# A nanobody against a mycobacterial hydrolase

Let us begin with a phenylalanine. It sat in a loop of our target, an alpha/beta fold hydrolase from Mycobacterium, and side chains from both CDR1 and CDR3 of the starting nanobody gathered around its ring. Every structure and binding effect that follows was predicted by computer, and none is an experimental finding.

The target, possibly just one domain of the protein: MAEPGWIDVTGPAGDLKALTWGPPDGPLALCLHGFPDTPYGWRKLAARLADAGWRVVAPFMRGYAPSAIPSDGSYHVGALMDDALRVRAAAGGTDNDVVIGHDWGAIAATGLAAMPDSPFAKAVLMSVPPSAAFRRRGGSAAERGRMAAHLAR

The starting nanobody: QVQLQESGGGVVGPGGSLRLACAFSGRTSGISEAAWFRQTPGEERDFVAAISLSDGSASYGDFVEGRFTITRDNAKNTVNLQMNFLKPEDTADYYCAARAILSAEDYPIYWGQGTQVTVSS

The predicted pose of the binder on its target:
């Protein structure tokens, strides 16, 4: 599996770092991890999406090194949504972006999807973290494949 | 408002055991889940283990391979990580983390300062 790329994103409460996979001119899939996870938990899904032509970007959510612990101490949904919008902008997002979230990442994704002028064409909310899905007996690869096929449609 | 303090780190030979503890203090109501992460210099934090404080269900990172056990003691506001059959690859700073649900819109994460585990011959 190819090593992920990296991008830096500035923010008012501290800087974020994100991992990237896939073709740089592909449609953007923004993956927001939850607790207790890291963006590396998206690695196998990201490989599937990259194979399907997506550019995948997955930030270390605020508080997860190397992303900053927020200087204002906020983990409010609005702050998570603002982080996601800044990461999207830094990654060169368009109005056809997809956001994928689990746990508190899913909470942010829900808020983003509900925005009147949302830049995200689709939101995918996962009830099981991507790393934990890998631990389920016999199911994790099939689940990632189904996700990639869904987003490709 | 919540402080997490790790303890139990140290130096041990290959195949040895250590037990890490994470104590919560301050306004601990609302904490729903706790976890251990580990980090070596220049690397990202790797997920080690997590436990739900409500039902005690646990999950582990792939590299754990059955060697570690996370447990909780809600009465003492502690979460423990029993680490057995330690390998040099387990050398890292180990961090406790906790997530709270304070409201429908506020989900803070608290981090401890870390405790060093060194596995060397």
């Amino acid at each position: 599996m190819a090593e992920p790329g990296w991008i830096d994103v500035t923010g008012p409460a501290g800087d974020l770092k994100a991992l990237t996979w896939g073709p740089p001119d592909g449609p953007l899939a923004l993956c927001l991890h939850g607790f207790p996870d890291t963006p590396y938990g998206w690695r196998k899904l990201a490989a599937r999406l990259a194979d399907a032509g997506w550019r995948v970007v997955a930030p270390f959510m605020r508080g997860y090194a190397p992303s900053a612990i927020p200087s204002d101490g906020s983990y409010h949904v609005g702050a998570l949504m603002d982080d996601a919008l800044r990461v999207r902008a830094a990654a060169g997002g368009t109005d056809n972006d997809v956001v994928i979230g689990h746990d508190w990442g899913a909470i942010a994704a829900t808020g983003l999807a509900a925005m009147p002028d949302s830049p995200f064409a689709k939101a995918v909310l996962m009830s099981v973290p991507p790393s934990a899905a890998f631990r389920r007996r016999g199911g994790s690869a099939a689940e990632r494949g189904r996700m990639a096929a869904h987003l490709a449609r | 408002q919540v402080q997490l303090q790790e303890s139990g780190g140290g130096v041990v030979g290959p195949g040895g055991s250590l037990r890490l503890a994470c104590a919560f203090s301050g306004r601990t109501s609302g904490i729903s889940e706790a976890a251990w992460f580990r980090q070596t210099p220049g690397e990202e934090r790797d997920f080690v283990a997590a436990i739900s404080l409500s039902d005690g269900s646990a999950s582990y990172g792939d590299f754990v391979e059955g060697r570690f056990t996370i447990t909780r003691d809600n009465a003492k506001n502690t979460v423990n990580l029993q680490m057995n059959f330690l390998k040099p690859e387990d050398t890292a700073d180990y961090y406790c983390a906790a997530r709270a649900i304070l409201s429908a819109e506020d989900y803070p994460i608290y981090w401890g300062q870390g405790t060093q585990v060194t596995v060397s011959s």

Numbering runs sequentially along each chain, without an antibody scheme. That phenylalanine was target F35, and the site also took in loop residues P36, Y64, Y75 and H76, and helical V77, W104 and I107. At each step, a script mutated the best design so far, the incumbent.

## CDR3 and its neighbours

The first step was Y107R, in the binder's CDR3, where the tyrosine had rested on target V77 and I107. For this variant, the predicted strength of binding grew, and it became the incumbent. The arginine lay against target W104 and I107, with a backbone hydrogen bond to W104, while binder R45 gained a backbone hydrogen bond with target A65. Those added bonds may explain the gain.

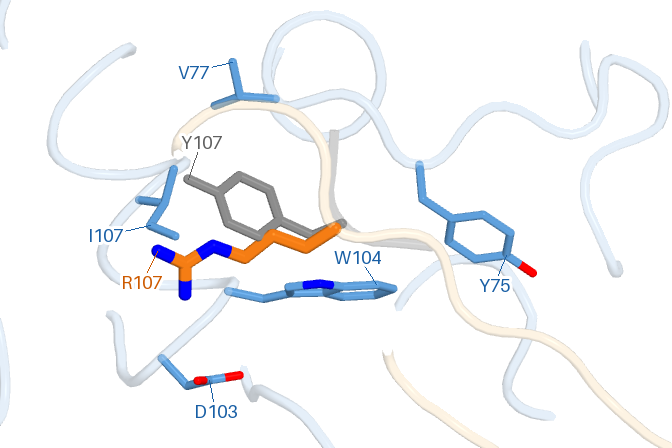
Y107R near target V77, W104 and I107, with the old side chain gray, the new one orange and the target's residues blue. Here and below, any dashes link polar atoms that lie close in one sampled model; the discussion ignores those that don't recur across predictions.

Next came A50L and S59L in CDR2, with E105D and the reversal R107Y. Binder A50 had touched target P36, S59 had touched R135, and E105 had lain along H76 and V77, bonding to the V77 backbone. With these mutations, predicted binding deteriorated sharply versus the incumbent. No reliable pose emerged, and the blame could not be divided.

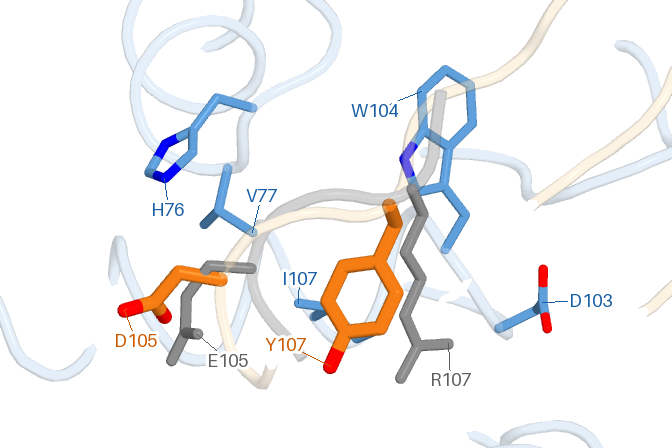
R107Y and E105D beside target H76, V77, W104 and I107.

D106G removed a CDR3 side chain that only brushed target Y75 and H76. What it produced was weaker predicted binding, with an uncertain pose. So little contact hardly explains that, but glycine may have made the loop too flexible.

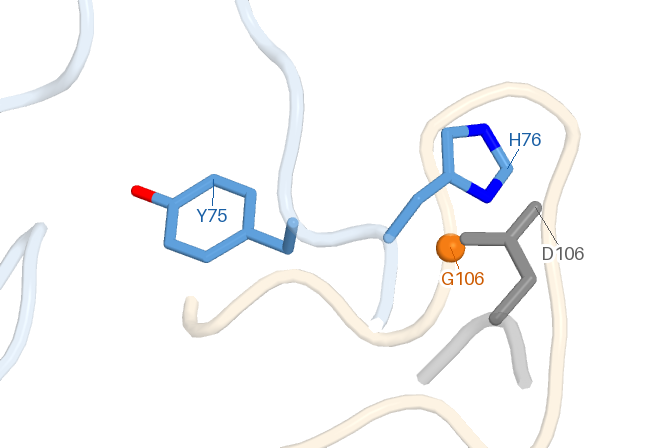
D106G beside target Y75 and H76.

## Around the target's aromatic rings

We then had E33L, S59D, R99F and I109A together. Binder E33 and R99 had both touched target F35, and R99 had a salt bridge to target D103. Binder S59 had met R135, and I109 had nestled among F35, Y64, Y75 and W104. The resulting complex was likely far looser than the incumbent's. It could not be placed with confidence, and no single cause stood out.

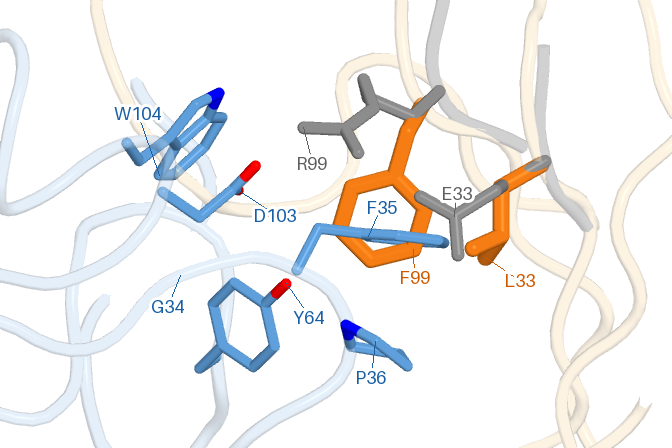
E33L and R99F, laid onto the incumbent's pose, near target F35, D103 and W104.

I109T changed only the isoleucine among those rings. For this variant, the predicted strength of binding shrank greatly. No dependable pose was found; threonine was presumably too small and polar for such aromatic surroundings.

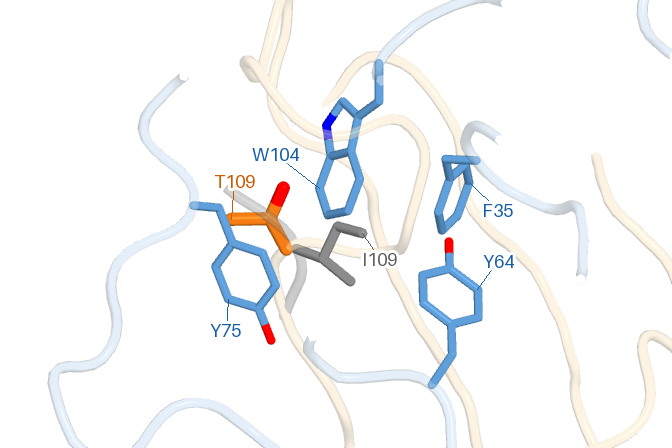
I109T, laid onto the incumbent's pose, among target F35, Y64, Y75 and W104.

R107V replaced the arginine lying against target W104 and I107. Here predicted binding fell far below the incumbent's, and the pose was unresolved. A short, branched valine may have lacked the reach of the longer side chains.

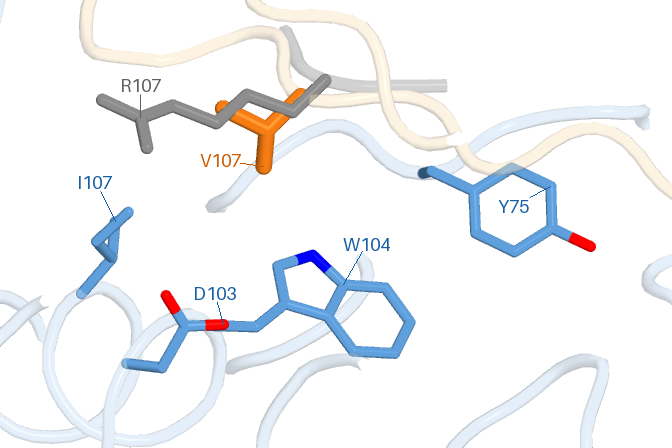
R107V near target Y75, D103, W104 and I107.

I109F put a ring where the isoleucine had met target F35, Y64, Y75 and W104. What it produced was much weaker predicted binding, without a trustworthy pose. Hydrophobicity alone was apparently insufficient, and the rigid ring may have been too bulky.

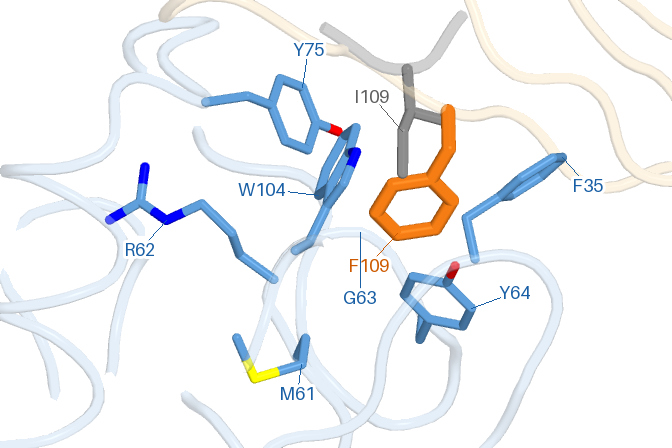
I109F among target F35, Y64, Y75 and W104.

The next step combined A35S, A98Y, D106M and I109L. Binder A35, in CDR1, had sat on target F35 and P36; A98 had grazed F35, D106 had grazed Y75 and H76, and I109 had occupied the aromatic cluster. This complex was likely much looser than the incumbent's. With no settled pose, none of the mutations could be judged individually.

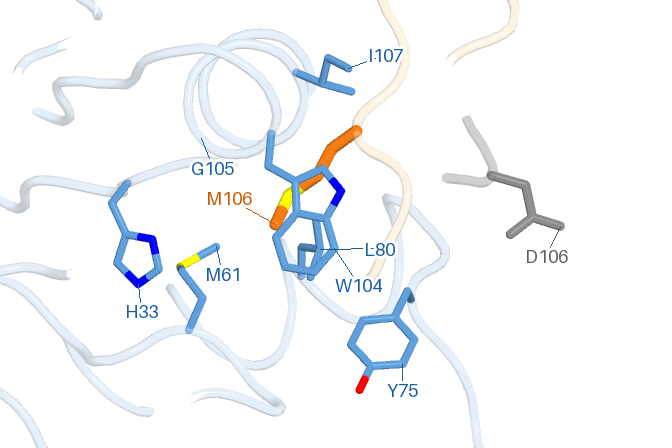
D106M, laid onto the incumbent's pose, near target Y75, L80 and W104.

A97L and A104G altered two CDR3 alanines, the first against target F35, the second just reaching target I107. For this pair, the predicted strength of binding shrank, and the pose was in doubt. Leucine may have crowded F35, or glycine may have loosened the loop.

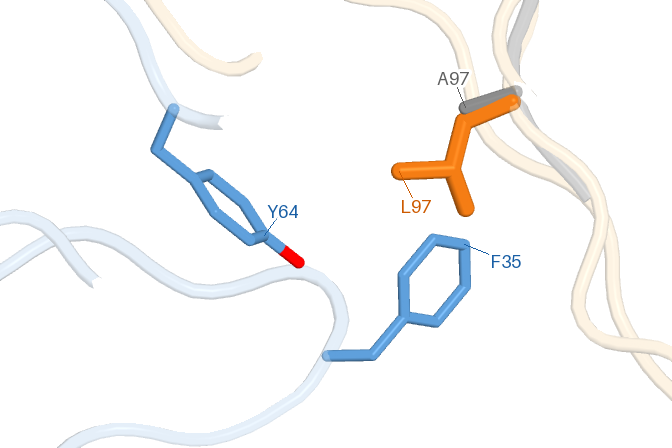
A97L, laid onto the incumbent's pose, near target F35 and Y64.

I109Q returned to the isoleucine in the aromatic cluster, this time with an amide. Predicted binding deteriorated steeply versus the incumbent. No clear pose resulted, though burying a polar group among rings would plausibly be costly.

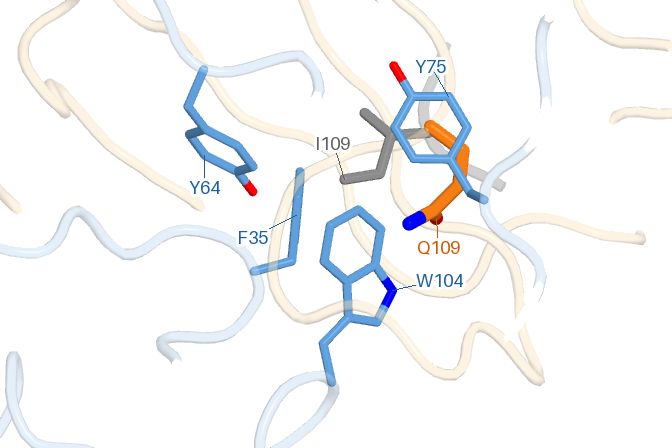
I109Q, laid onto the incumbent's pose, among target F35, Y64, Y75 and W104.

## Across the three CDRs

S52Q lengthened a CDR2 residue that had no lasting contact with the target. What it produced was essentially unaltered predicted binding, and the incumbent stayed. The glutamine found no steady partner either, which probably explains the indifference.

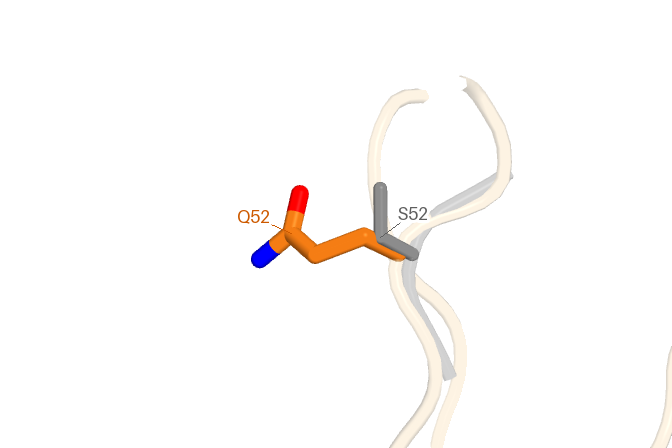
S52Q, with no target residue close enough to be drawn.

R99I replaced the CDR3 arginine that leaned on target F35 and paired with target D103. The complex bearing it was likely far looser than the incumbent's, and its pose was unreliable. Isoleucine could not form the salt bridge, but a poor fit beside F35 might equally have been responsible.

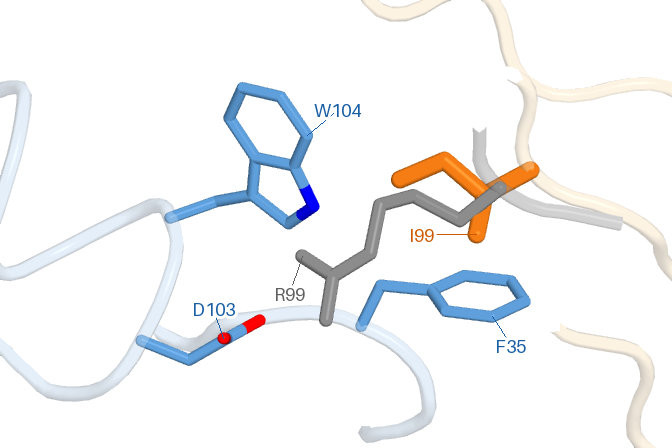
R99I near target F35, D103 and W104.

A34G trimmed a CDR1 alanine that only skimmed target F35. For this variant, the predicted strength of binding persisted, and it was not adopted. The glycine made no steady contact, so the faint touch had apparently mattered little.

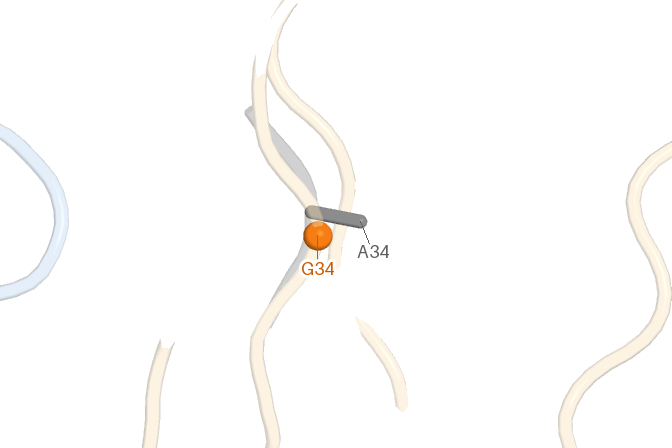
A34G, with no target residue close enough to be drawn.

## CDR3 along H76 and W104

R99T and E105L removed two charges: the arginine at target F35 and D103, and the glutamate along target H76 and V77. With this pair, predicted binding improved, and we had a new incumbent. Threonine still touched F35, without the salt bridge, and leucine kept the glutamate's contacts, including the backbone bond to V77. Binder E44 gained contact with target W6, while the bonds from binder R45 to A65 and R107 to W104 disappeared.

Leucine may have suited the greasy V77 better, though neither mutation was tested alone. Evidently the salt bridge at position 99 was dispensable in this setting.

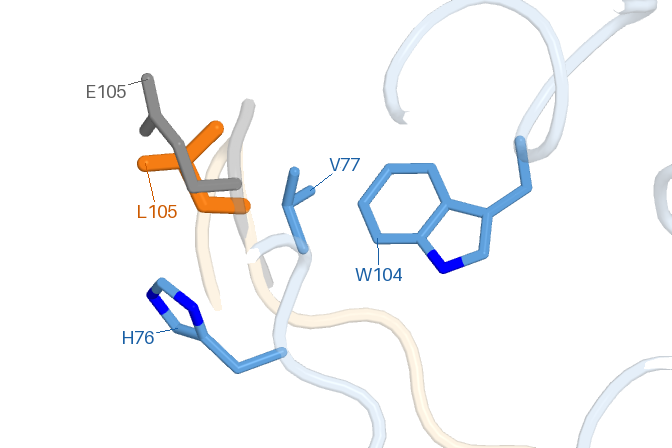
E105L beside target H76, V77 and W104.

R107F followed. In this incumbent, the binder's arginine lay on target W104 and had its own salt bridge with target D103. What the mutation produced was far weaker predicted binding. Yet the phenylalanine touched target V77, W104 and I107, and binder I101 reached W104. Perhaps, in this version of the loop, that packing could not repay leaving D103 without its partner.

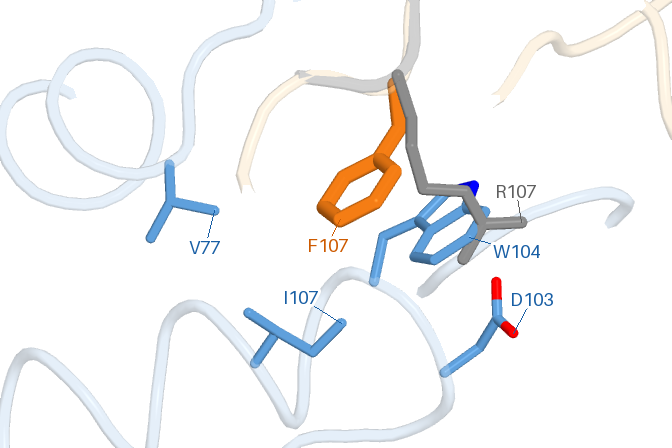
R107F near target V77, D103, W104 and I107.

D106S changed the aspartate that lightly touched target Y75, H76 and W104. The complex bearing it was likely tighter than the incumbent's, so the serine was carried forward. It touched the same residues just as lightly, while binder I109 gained target G63 and binder A35 lost P36. These contacts offer little explanation, but serine may have shed an unhelpful charge without becoming as flexible as glycine.

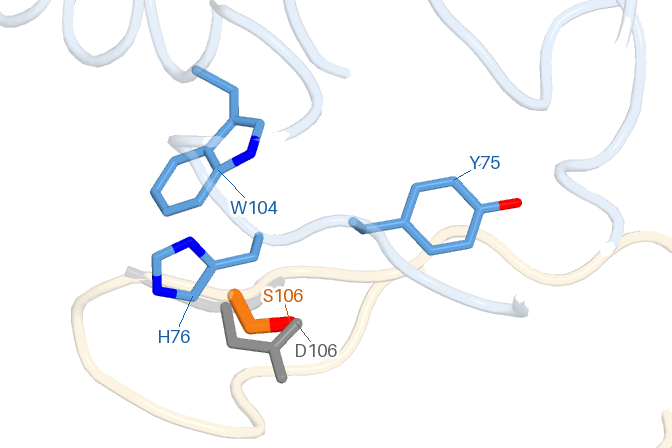
D106S beside target Y75, H76 and W104.

P108R replaced a CDR3 proline resting on target Y75. For this variant, the predicted strength of binding shrank. The arginine still lay on Y75, so the contacts leave the loss unexplained; the proline may have been bracing the loop.

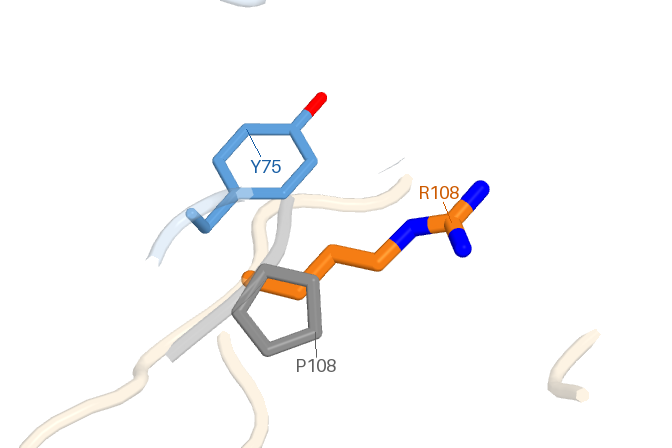
P108R beside target Y75.

Then came S103N, R107F, P108R and I109L together. Binder S103 had no steady contact, R107 now touched only target W104, P108 rested on Y75, and I109 met F35, G63, Y64 and Y75. Predicted binding improved over the incumbent, and all four were kept. The asparagine grazed target W104, the phenylalanine packed against Y75 and W104, the arginine brushed G73 and Y75, and the leucine preserved the isoleucine's contacts. Binder I101 also settled on W104, and S106 on H76.

Notice that R107F and P108R had each lowered predicted binding alone. The phenylalanine now met Y75 and no longer replaced a salt bridge, which suggests that its surroundings mattered, but no one mutation can take the credit.

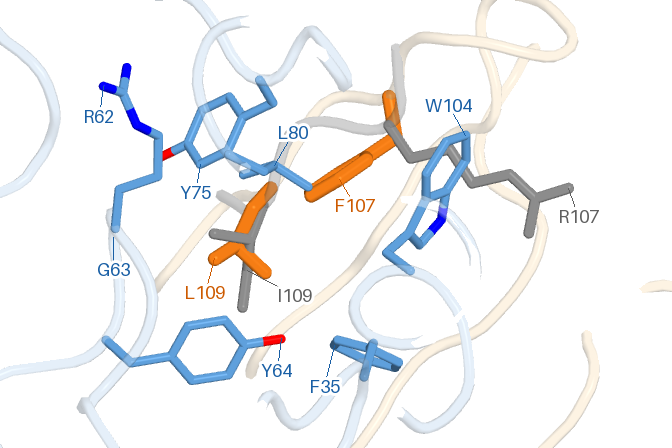
I109L and R107F among target F35, Y64, Y75 and W104.

## The whole interface

That variant was the best overall, with a confidently modelled interface and far stronger predicted binding than the start. It carried R99T, S103N, E105L, D106S, Y107F, P108R and I109L, all in CDR3.

Its sequence: QVQLQESGGGVVGPGGSLRLACAFSGRTSGISEAAWFRQTPGEERDFVAAISLSDGSASYGDFVEGRFTITRDNAKNTVNLQMNFLKPEDTADYYCAATAILNALSFRLYWGQGTQVTVSS

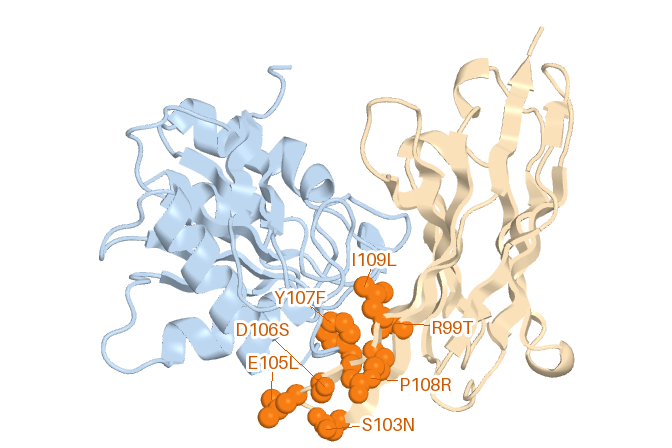
The final complex, with the target pale blue, the binder pale orange and side chains that differ from the start as orange spheres.

So what did this target want? The predictions favored a medium-sized aliphatic residue at binder position 109, isoleucine or, in the right company, leucine, against target F35, Y64 and Y75. At 107 they favored a large side chain on target W104: arginine, or phenylalanine with its neighbours also changed. They favored serine at 106, and threonine at 99 together with leucine at 105, whose backbone bonded to target V77.

Around these, binder E33 and the small A35, A50 and A97 covered target F35 and P36. The framework joined in, with binder F37 and F47 on P36, E44 hydrogen-bonded to Y40, and W111 on Y64 and bonded to the G63 backbone. None of these was tested alone.

The predictions argued against polar or aromatic residues at 109, valine at 107, glycine at 106 and isoleucine at 99. Above all, they favored treating CDR3 as a unit, since a mutation that cost predicted binding alone could still belong to a better loop.